# Computed redesign of a minibinder against a helix-hairpin-helix domain

The binder covers a surface of mixed character on its target, the helix-hairpin-helix domain-containing protein from Candidatus Bathyarchaeota archaeon. One part is rich in arginine, the middle is nonpolar and centred on a phenylalanine, and the far edge is the target's C-terminal helix and tail. All structures and binding outcomes below were computed; none was measured, and whether any design really binds is unknown.

Target sequence: MKKELLLLVKLEGIGRVRARILHNAGLKTVSDLKKASMEKLTGLPFIGLRLAKKIKDQVGGFIKAEEWERLRKGEESEQKAITEY

Starting binder, 93 residues: DEDEFTDEIIDAINDRVDDEFDDSDDELEDLDDDDWMLIVFRLFIRIVDEIIDDYRGLNNPRHLRALRRLKEFLEDEYEEYKEEIRRRRKKKG

The predicted pose of the binder on its target:
């Protein structure tokens, strides 16, 4: 399996087929999936409304995933999430 | 109702195709994106046909209608995708 797809296949419901479809559509990271509209997701081949909802729920569980990846500090974002919420 | 059933069918077919890629060699993964998608379309359509054949014995006309609509949709998408590949390769060439 291609390494660039490994991040996407970690999501429940996404195997190598759907991971490649998402990647080819430009949705390569959790951040890309988080900002993608439901219309964009369901407009892709083999991705229906149920899976699109499941994807959005999972990437919502990776709160600030793009920020987490970018900042590798970890602790700063974690502290803000604790105090803010 | 029919949308929810169709989603379940698509999920099941995707799992089956994923299993076939897991069983096949890495040559399928090395295919150009265009060729890879053509193979996926053909696999999906073949599996939908198999499910339609199985579903005739279950006597569920709403699910059978949804399956036939899914097949027709996939066949249309497959033909459109082949046309798009032809256009892109023509411009590229």
């Amino acid at each position: 399996m291609k390494k660039e797809l490994l991040l996407l296949v970690k999501l429940e419901g996404i195997g190598r087929v759907r991971a490649r479809i998402l990647h080819n559509a430009g949705l390569k990271t959790v951040s890309d999936l988080k900002k993608a509209s439901m219309e964009k997701l369901t407009g892709l081949p083999f991705i229906g409304l149920r899976l699109a909802k499941k994807i959005k729920d999972q990437v919502g569980g990776f709160i600030k995933a793009e920020e987490w990846e970018r900042l590798r500090k970890g602790e700063e974002s974690e502290q803000k999430a604790i105090t803010e919420y | 109702d029919e949308d929810e059933f169709t989603d379940e069918i698509i999920d099941a077919i995707n799992d089956r195709v994923d299993d076939e890629f897991d069983d096949s060699d890495d040559e399928l993964e090395d295919l150009d994106d265009d060729d890879w998608m053509l193979i996926v379309f053909r696999l999906f359509i073949r599996i939908v046909d198999e499910i339609i054949d199985d579903y005739r014995g279950l006597n569920n006309p709403r699910h059978l209608r949804a399956l036939r609509r899914l097949k027709e949709f996939l066949e249309d998408e497959y033909e459109e995708y082949k046309e798009e590949i032809r256009r892109r390769r023509k411009k590229k060439g």

On the target, Arg16, Arg18 and Arg20 form the basic part, with Arg50 further along. Val17, Ile21, Pro45 and Phe46 supply the nonpolar middle, and Glu75 to Tyr85 the far edge. In the starting design, binder helix 1 met the arginines through Asp11, Asp18 and Asp22. Helix 3 covered Phe46 with Val40, Phe41 and Phe44, joined by Leu74 from helix 4. Each trial made two changes to the working design, the best so far.

## Trial 1: p.Asp11Asn + p.Phe41Trp

Binder Asp11, in helix 1, formed a salt bridge with target Arg18, while Phe41, in helix 3, packed against target Phe46. With both changed, the modelled interaction got weaker, and the starting design remained the working design. Neither new side chain could be placed reliably. Asparagine has no charge with which to keep the salt bridge, which may explain part of the loss.

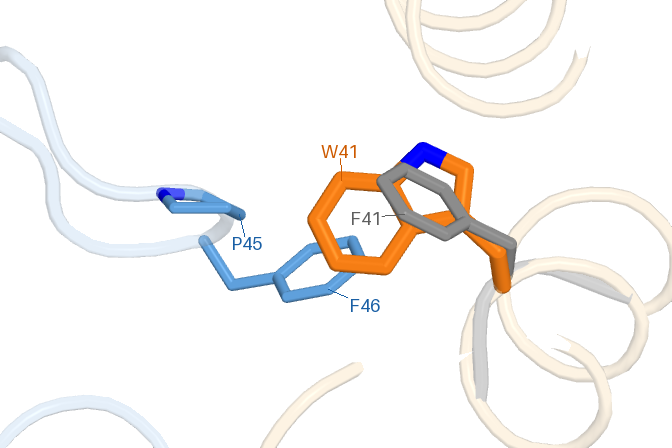
Close-up of p.Phe41Trp laid onto the earlier design's pose, with the old side chain gray, the new one orange, and target residues Pro45 and Phe46 blue. These views use one predicted model apiece and draw its polar contacts as dashes; the discussion ignores those that don't recur across predictions.

## Trial 2: p.Asp3Ala + p.Asn14Met

Both positions are in helix 1. Asp3 had no lasting contact with the target, and Asn14 packed against Arg18. The double change was superior by the score and became the working design. Met14 now reached Val17 and Phe46 as well as Arg18, while Ala3 only grazed Glu75. A long nonpolar side chain probably suits this greasy patch better than a short polar one.

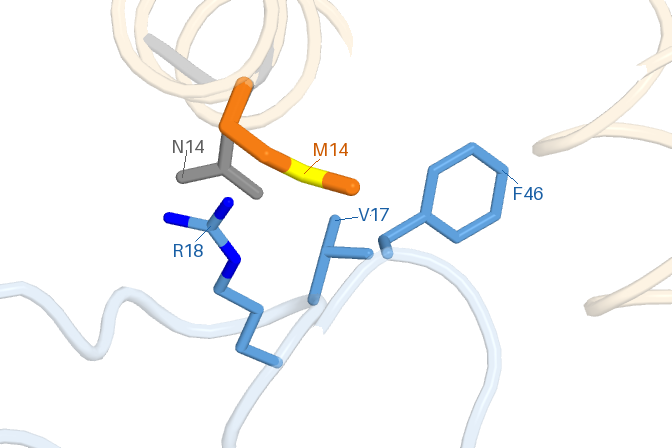
Close-up of p.Asn14Met, the old binder laid onto the new pose, with target residues Val17, Arg18 and Phe46.

## Trial 3: p.Glu2Leu + p.Arg69Tyr

Glu2, near the start of helix 1, lightly touched target Gln79 and Thr83. Arg69, in helix 4, packed against Ile82. By prediction the pair was very helpful, and it was carried forward. Leu2 settled against Ile82, and Tyr69 spread over Glu78, Ala81, Ile82 and Tyr85. The larger nonpolar contact with the C-terminal helix is a likely reason, though the two changes cannot be separated.

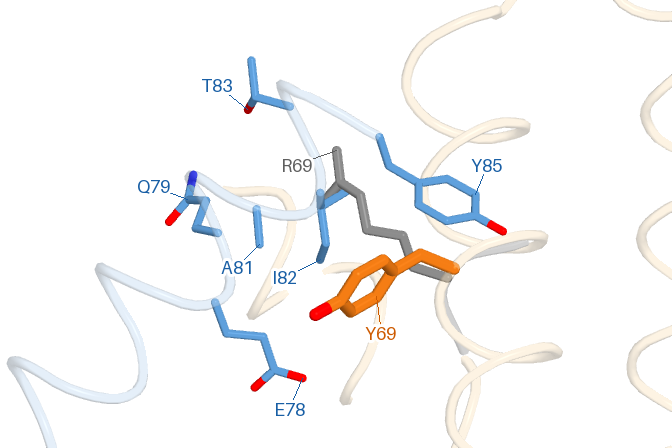
Close-up of p.Arg69Tyr with target residues Glu78, Gln79, Ala81, Ile82, Thr83 and Tyr85.

## Trial 4: p.Asp1Asn + p.Phe44Leu

Asp1, in the loop at the N-terminus, brushed target Gln79; Phe44, in helix 3, packed against Phe46. The modelled interaction became much weaker, so the working design stood. Asn1 and Leu44 kept those contacts, but their neighbours Met37 and Val40 no longer packed against Phe46. Leucine is smaller than phenylalanine and lacks its ring, which may have loosened the cluster.

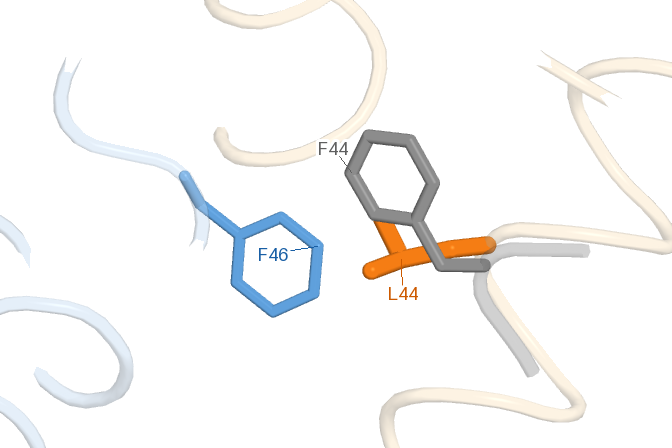
Close-up of p.Phe44Leu with target residue Phe46.

## Trial 5: p.Phe44Leu + p.Arg65His

The same change at Phe44 returned, now with one at Arg65 in helix 4, which packed against target Thr83 and Tyr85. This version was inferior by the score and was set aside. His65 gained side-chain hydrogen bonds to the backbone of Ile82 and Tyr85, yet Val40 again lost Phe46. The new polar contacts evidently did not make up for the rest, and a less complete nonpolar cluster is again a plausible cause.

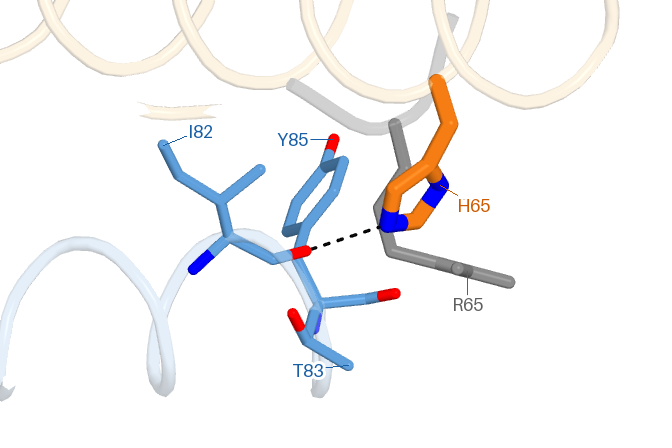
Close-up of p.Arg65His with target residues Ile82, Thr83 and Tyr85.

## Trial 6: p.Leu31Ala + p.Asp33Phe

Leu31, in the loop before helix 3, used its backbone to hydrogen-bond target Arg20. Asp33, in helix 3, made a salt bridge with Arg20 and a hydrogen bond to Asn24. The changes were predicted to be harmless, leaving binding about level, and the working design was kept. Ala31 preserved the backbone bond, as a change of side chain can. Phe33 packed against Arg20, Ile21 and Asn24, perhaps offsetting the lost charge pairing.

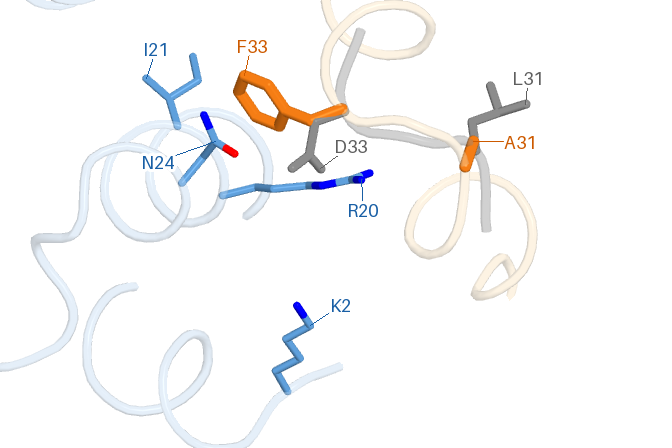
Close-up of p.Leu31Ala and p.Asp33Phe with target residues Lys2, Arg20, Ile21 and Asn24.

## Trial 7: p.Asp11Asn + p.Asp18Trp

Asp11 still paired with target Arg18. Asp18, further along helix 1, packed against Gly15, and its side chain hydrogen-bonded the backbone of Val17. The pair was predicted to be very harmful and was not adopted. Asn11 kept a hydrogen bond to Arg18, but Trp18 merely packed against Arg16, and Phe21 lost its own contact there. A bulky, uncharged ring probably replaces a small acid poorly at this spot.

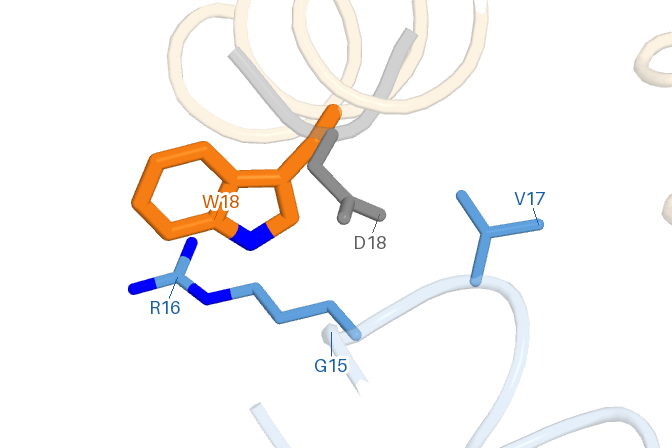
Close-up of p.Asp18Trp with target residues Gly15, Arg16 and Val17.

## Trial 8: p.Val17Ser + p.Tyr69His

The binder's Val17, in helix 1, lightly touched the target's own Val17. Tyr69 packed against Glu78, Ala81, Ile82 and Tyr85. Computed binding fell sharply, and the working design was unchanged. Neither replacement could be placed with confidence. Histidine is smaller and more polar than tyrosine, so poorer cover of the C-terminal helix is a reasonable suspicion, but Val17Ser may share the blame.

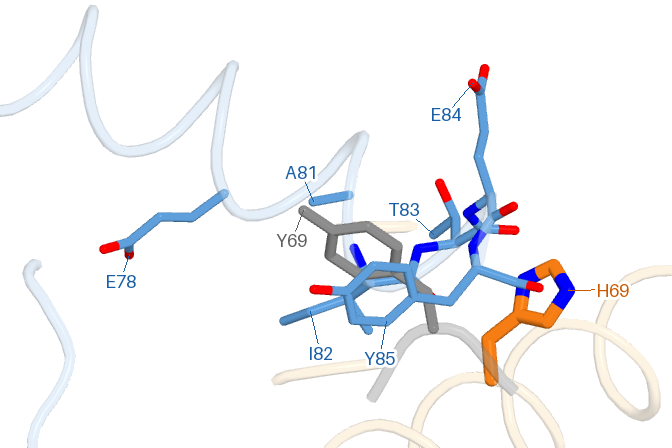
Close-up of p.Tyr69His with target residues Glu78, Ala81, Ile82, Thr83, Glu84 and Tyr85.

## Trial 9: p.Asp33Glu + p.Arg68Tyr

Asp33 held target Arg20 by a salt bridge and Asn24 by a hydrogen bond; Arg68, in helix 4, just reached Tyr85. The outcome was a weaker modelled interaction, and neither change was retained. Glu33 kept Asn24 but not the salt bridge, and Tyr68 had no lasting contact. Glutamate has the same charge but a longer chain, which may have suited the pairing less well.

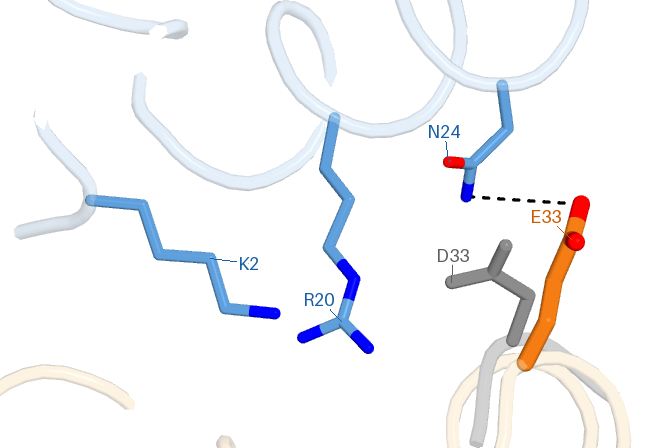
Close-up of p.Asp33Glu with target residues Lys2, Arg20 and Asn24.

## Trial 10: p.Trp36Tyr + p.Ala66Phe

Trp36, in helix 3, packed against target Val17, Arg20 and Ile21, while Ala66, in helix 4, grazed Ile82. The double change was inferior by the score, so the working design continued. Tyr36 no longer covered Ile21, and Phe66 made only a slight contact with Thr83. Elsewhere, Tyr69 lost Glu78. Tyrosine's smaller ring may cover less of the nonpolar surface.

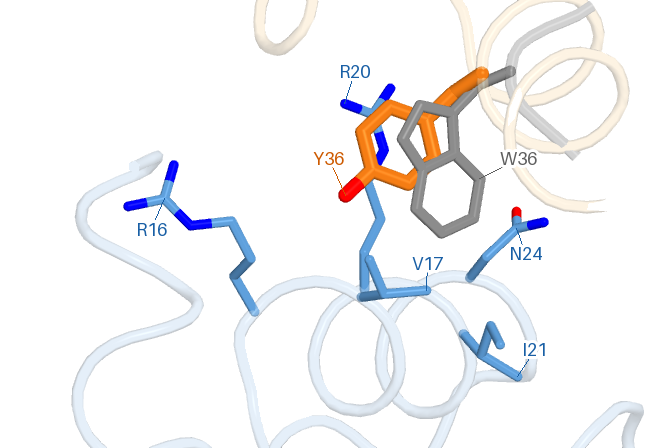
Close-up of p.Trp36Tyr with target residues Arg16, Val17, Arg20, Ile21 and Asn24.

## Trial 11: p.Ala66Asp + p.Glu72Trp

Ala66 sat lightly on target Ile82. Glu72, also in helix 4, packed against Tyr85 and hydrogen-bonded it. Together the changes were predicted to be very harmful and were dropped. Neither Asp66 nor Trp72 kept a lasting contact, Arg65 came away from Tyr85, and Tyr69 from Glu78. Tryptophan's bulk may not have fitted beside the target's tail, though Asp66 could also have contributed.

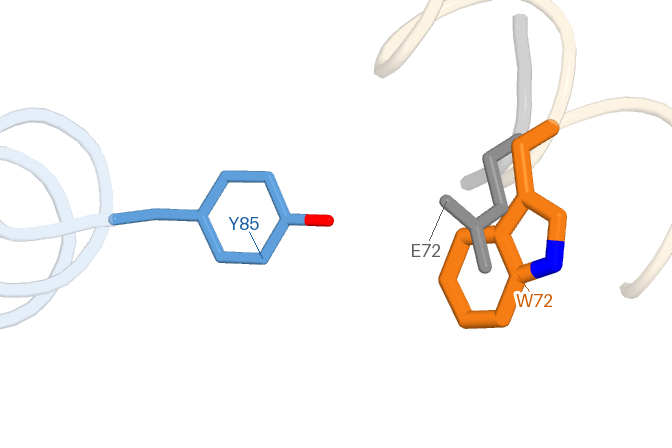
Close-up of p.Glu72Trp with target residue Tyr85.

## Trial 12: p.Phe21Tyr + p.Glu72Leu

Phe21, in helix 1, packed against target Arg16 and Val17, and Glu72 again contacted Tyr85. The modelled interaction got weaker, and the working design was kept. Tyr21 retained Val17 but not Arg16; Leu72 still packed against Tyr85, without the hydrogen bond. The lost Arg16 contact may have mattered, but the contacts do not settle which change did the harm.

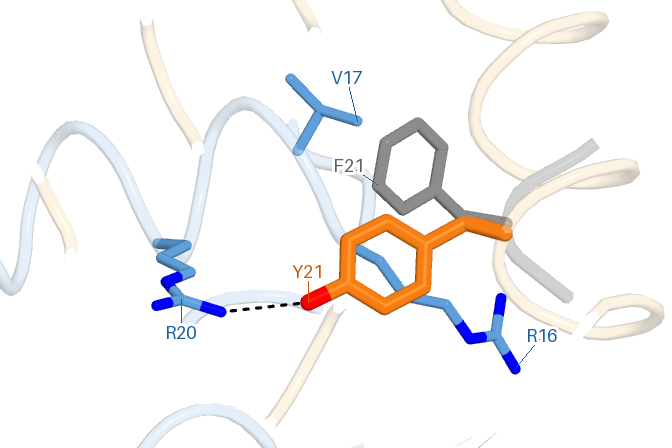
Close-up of p.Phe21Tyr with target residues Arg16, Val17 and Arg20.

## Trial 13: p.Met37Val + p.Leu74Met

Met37, in helix 3, packed against target Ile21, Pro45 and Phe46, and Leu74, in helix 4, against Phe46. Scored together, the replacements were inferior and went no further. Met74 held on to Phe46, but Val37 had no lasting contact at all. Valine is shorter than methionine and probably could not fill the same space.

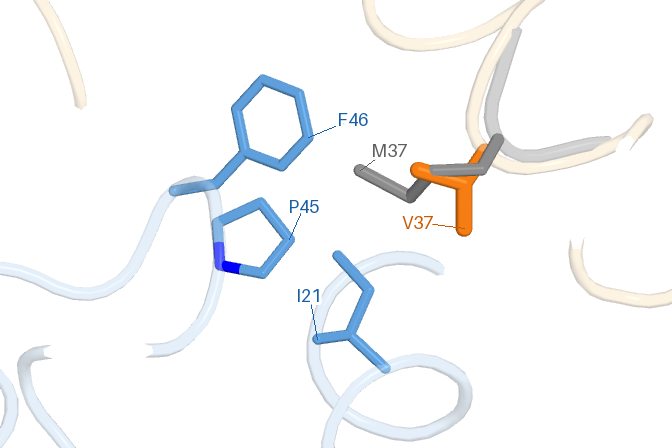
Close-up of p.Met37Val with target residues Ile21, Pro45 and Phe46.

## Trial 14: p.Met14Phe + p.Asp22Asn

Met14 touched target Val17, Arg18 and Phe46. Asp22, in helix 1, formed a salt bridge with Arg16. Binding was predicted to be much weaker, and the working design survived. Phe14 touched the same three residues, so its contacts reveal no fault. Asn22 kept only a hydrogen bond and packing; its missing negative charge is the clearer candidate.

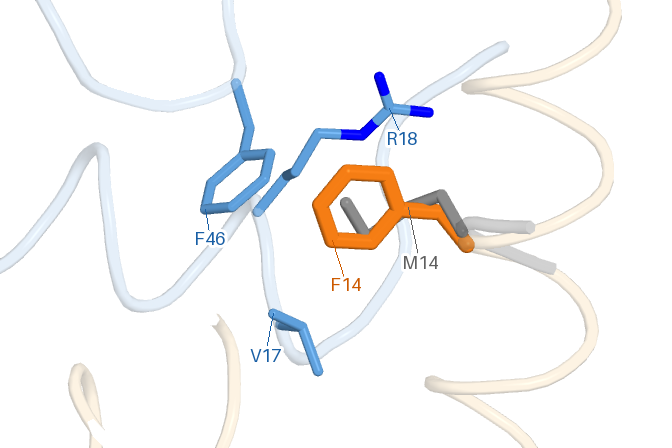
Close-up of p.Met14Phe with target residues Val17, Arg18 and Phe46.

## Trial 15: p.Asp7Gly + p.His63Arg

Asp7, in helix 1, formed a salt bridge with target Arg50, despite lying close to the like-charged Glu75. His63, in helix 4, had no lasting contact. The pair was predicted to be harmful and was not carried forward. Gly7 touched nothing steadily, and neither did Arg63. Glycine has no side chain to meet Arg50, which probably outweighed any relief near Glu75.

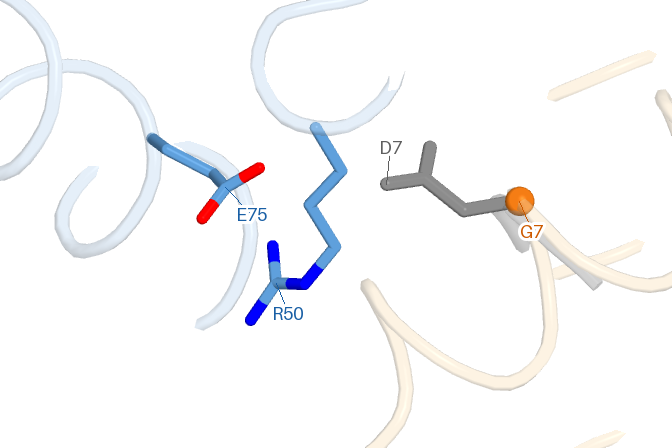
Close-up of p.Asp7Gly with target residues Arg50 and Glu75.

## Trial 16: p.Asp11Glu + p.Val40Ala

Asp11 paired with target Arg18, and Val40, in helix 3, packed against Val17 and Phe46. This combination was far inferior by the score, and the working design stayed in place. Glu11 kept the salt bridge, whereas Ala40 only skimmed Val17 and lost Phe46. The smaller side chain probably left the nonpolar centre underfilled. Backbone hydrogen bonds from Glu29 and Leu31 to Arg20 also disappeared.

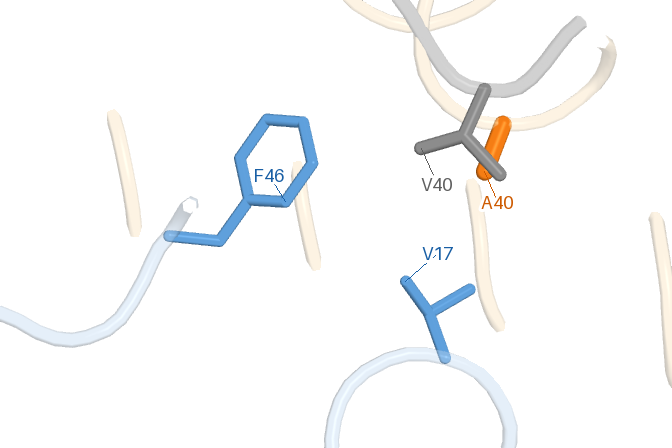
Close-up of p.Val40Ala with target residues Val17 and Phe46.

## Trial 17: p.Glu72His + p.Leu74Tyr

Glu72 packed against and hydrogen-bonded target Tyr85; Leu74 packed against Phe46. The modelled interaction got stronger, and both changes entered the working design. His72 kept its packing on Tyr85 without the hydrogen bond. Tyr74 stayed on Phe46 and added a side-chain hydrogen bond to its backbone. A ring with a polar group plausibly suits that site, though the share owed to His72 is unknown.

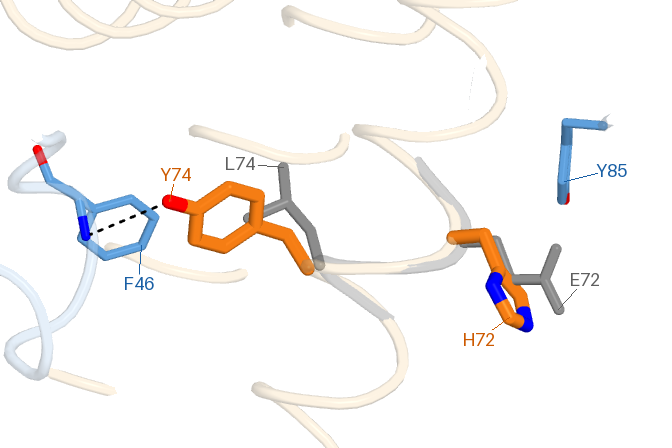
Close-up of p.Leu74Tyr and p.Glu72His with target residues Phe46 and Tyr85.

## Trial 18: p.Met14Phe + p.Arg65Tyr

Met14 again covered target Val17, Arg18 and Phe46, and Arg65 packed against Ile82, Thr83 and Tyr85. The computed result was much weaker binding, and the changes were rejected. Phe14 repeated the contacts of Met14, but Tyr65 only skimmed Ile82 and Tyr85, and Tyr69 lost Glu78. Poorer cover of the C-terminal tail may be responsible; the contacts at position 14 do not explain the drop.

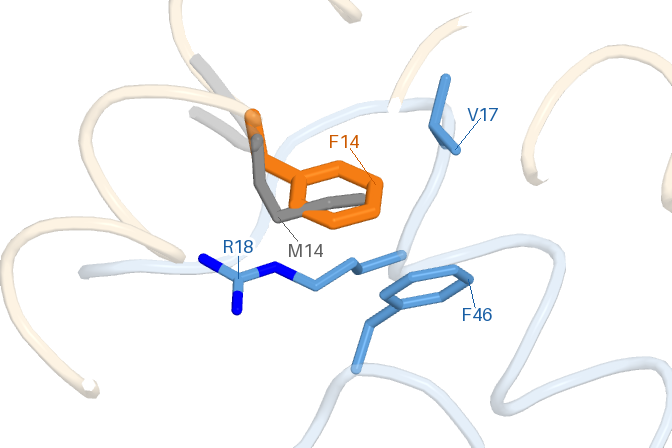
Close-up of p.Met14Phe with target residues Val17, Arg18 and Phe46.

## The best design

The design from Trial 17 was the best overall, and its predicted binding was far stronger than the starting design's. It carries p.Glu2Leu, p.Asp3Ala, p.Asn14Met, p.Arg69Tyr, p.Glu72His and p.Leu74Tyr.

Final binder sequence: DLAEFTDEIIDAIMDRVDDEFDDSDDELEDLDDDDWMLIVFRLFIRIVDEIIDDYRGLNNPRHLRALRYLKHFYEDEYEEYKEEIRRRRKKKG

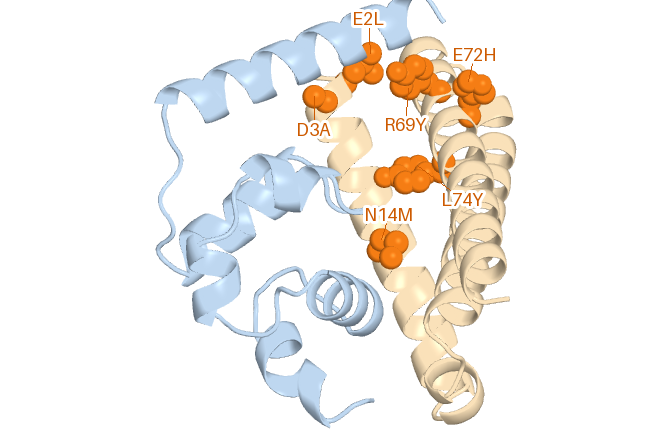
The whole final complex, with the target pale blue, the binder pale orange, and the side chains that differ from the start shown as orange spheres.

## What this target wants from a binder

Changes were always made in pairs, so these lessons are what the predictions favor, not isolated effects.

Around target Phe46, they favor a full nonpolar cluster: methionine at binder positions 14 and 37, valine at 40 and phenylalanine at 44. Leucine at 44 accompanied a loss in both its trials, as did phenylalanine at 14. Position 74 appears to suit tyrosine, which can pack and hydrogen-bond. Tryptophan at 36 covers the neighbouring Val17, Arg20 and Ile21.

Facing the arginines, small acids are favored: aspartate at 7 for Arg50, at 11 for Arg18 and at 22 for Arg16. Aspartate at 18 instead serves the backbone of Val17. Position 33 is more tolerant, since phenylalanine there came out level in company with Leu31Ala, while glutamate appeared in a weaker pair.

Along the C-terminal helix and tail, leucine at 2, arginine at 65 and tyrosine at 69 provide cover, and histidine at 72 was accepted beside Tyr85. The choices to avoid are those that shrink the nonpolar cluster, remove an acid facing an arginine, or put bulk where a small acid sits, as at 18.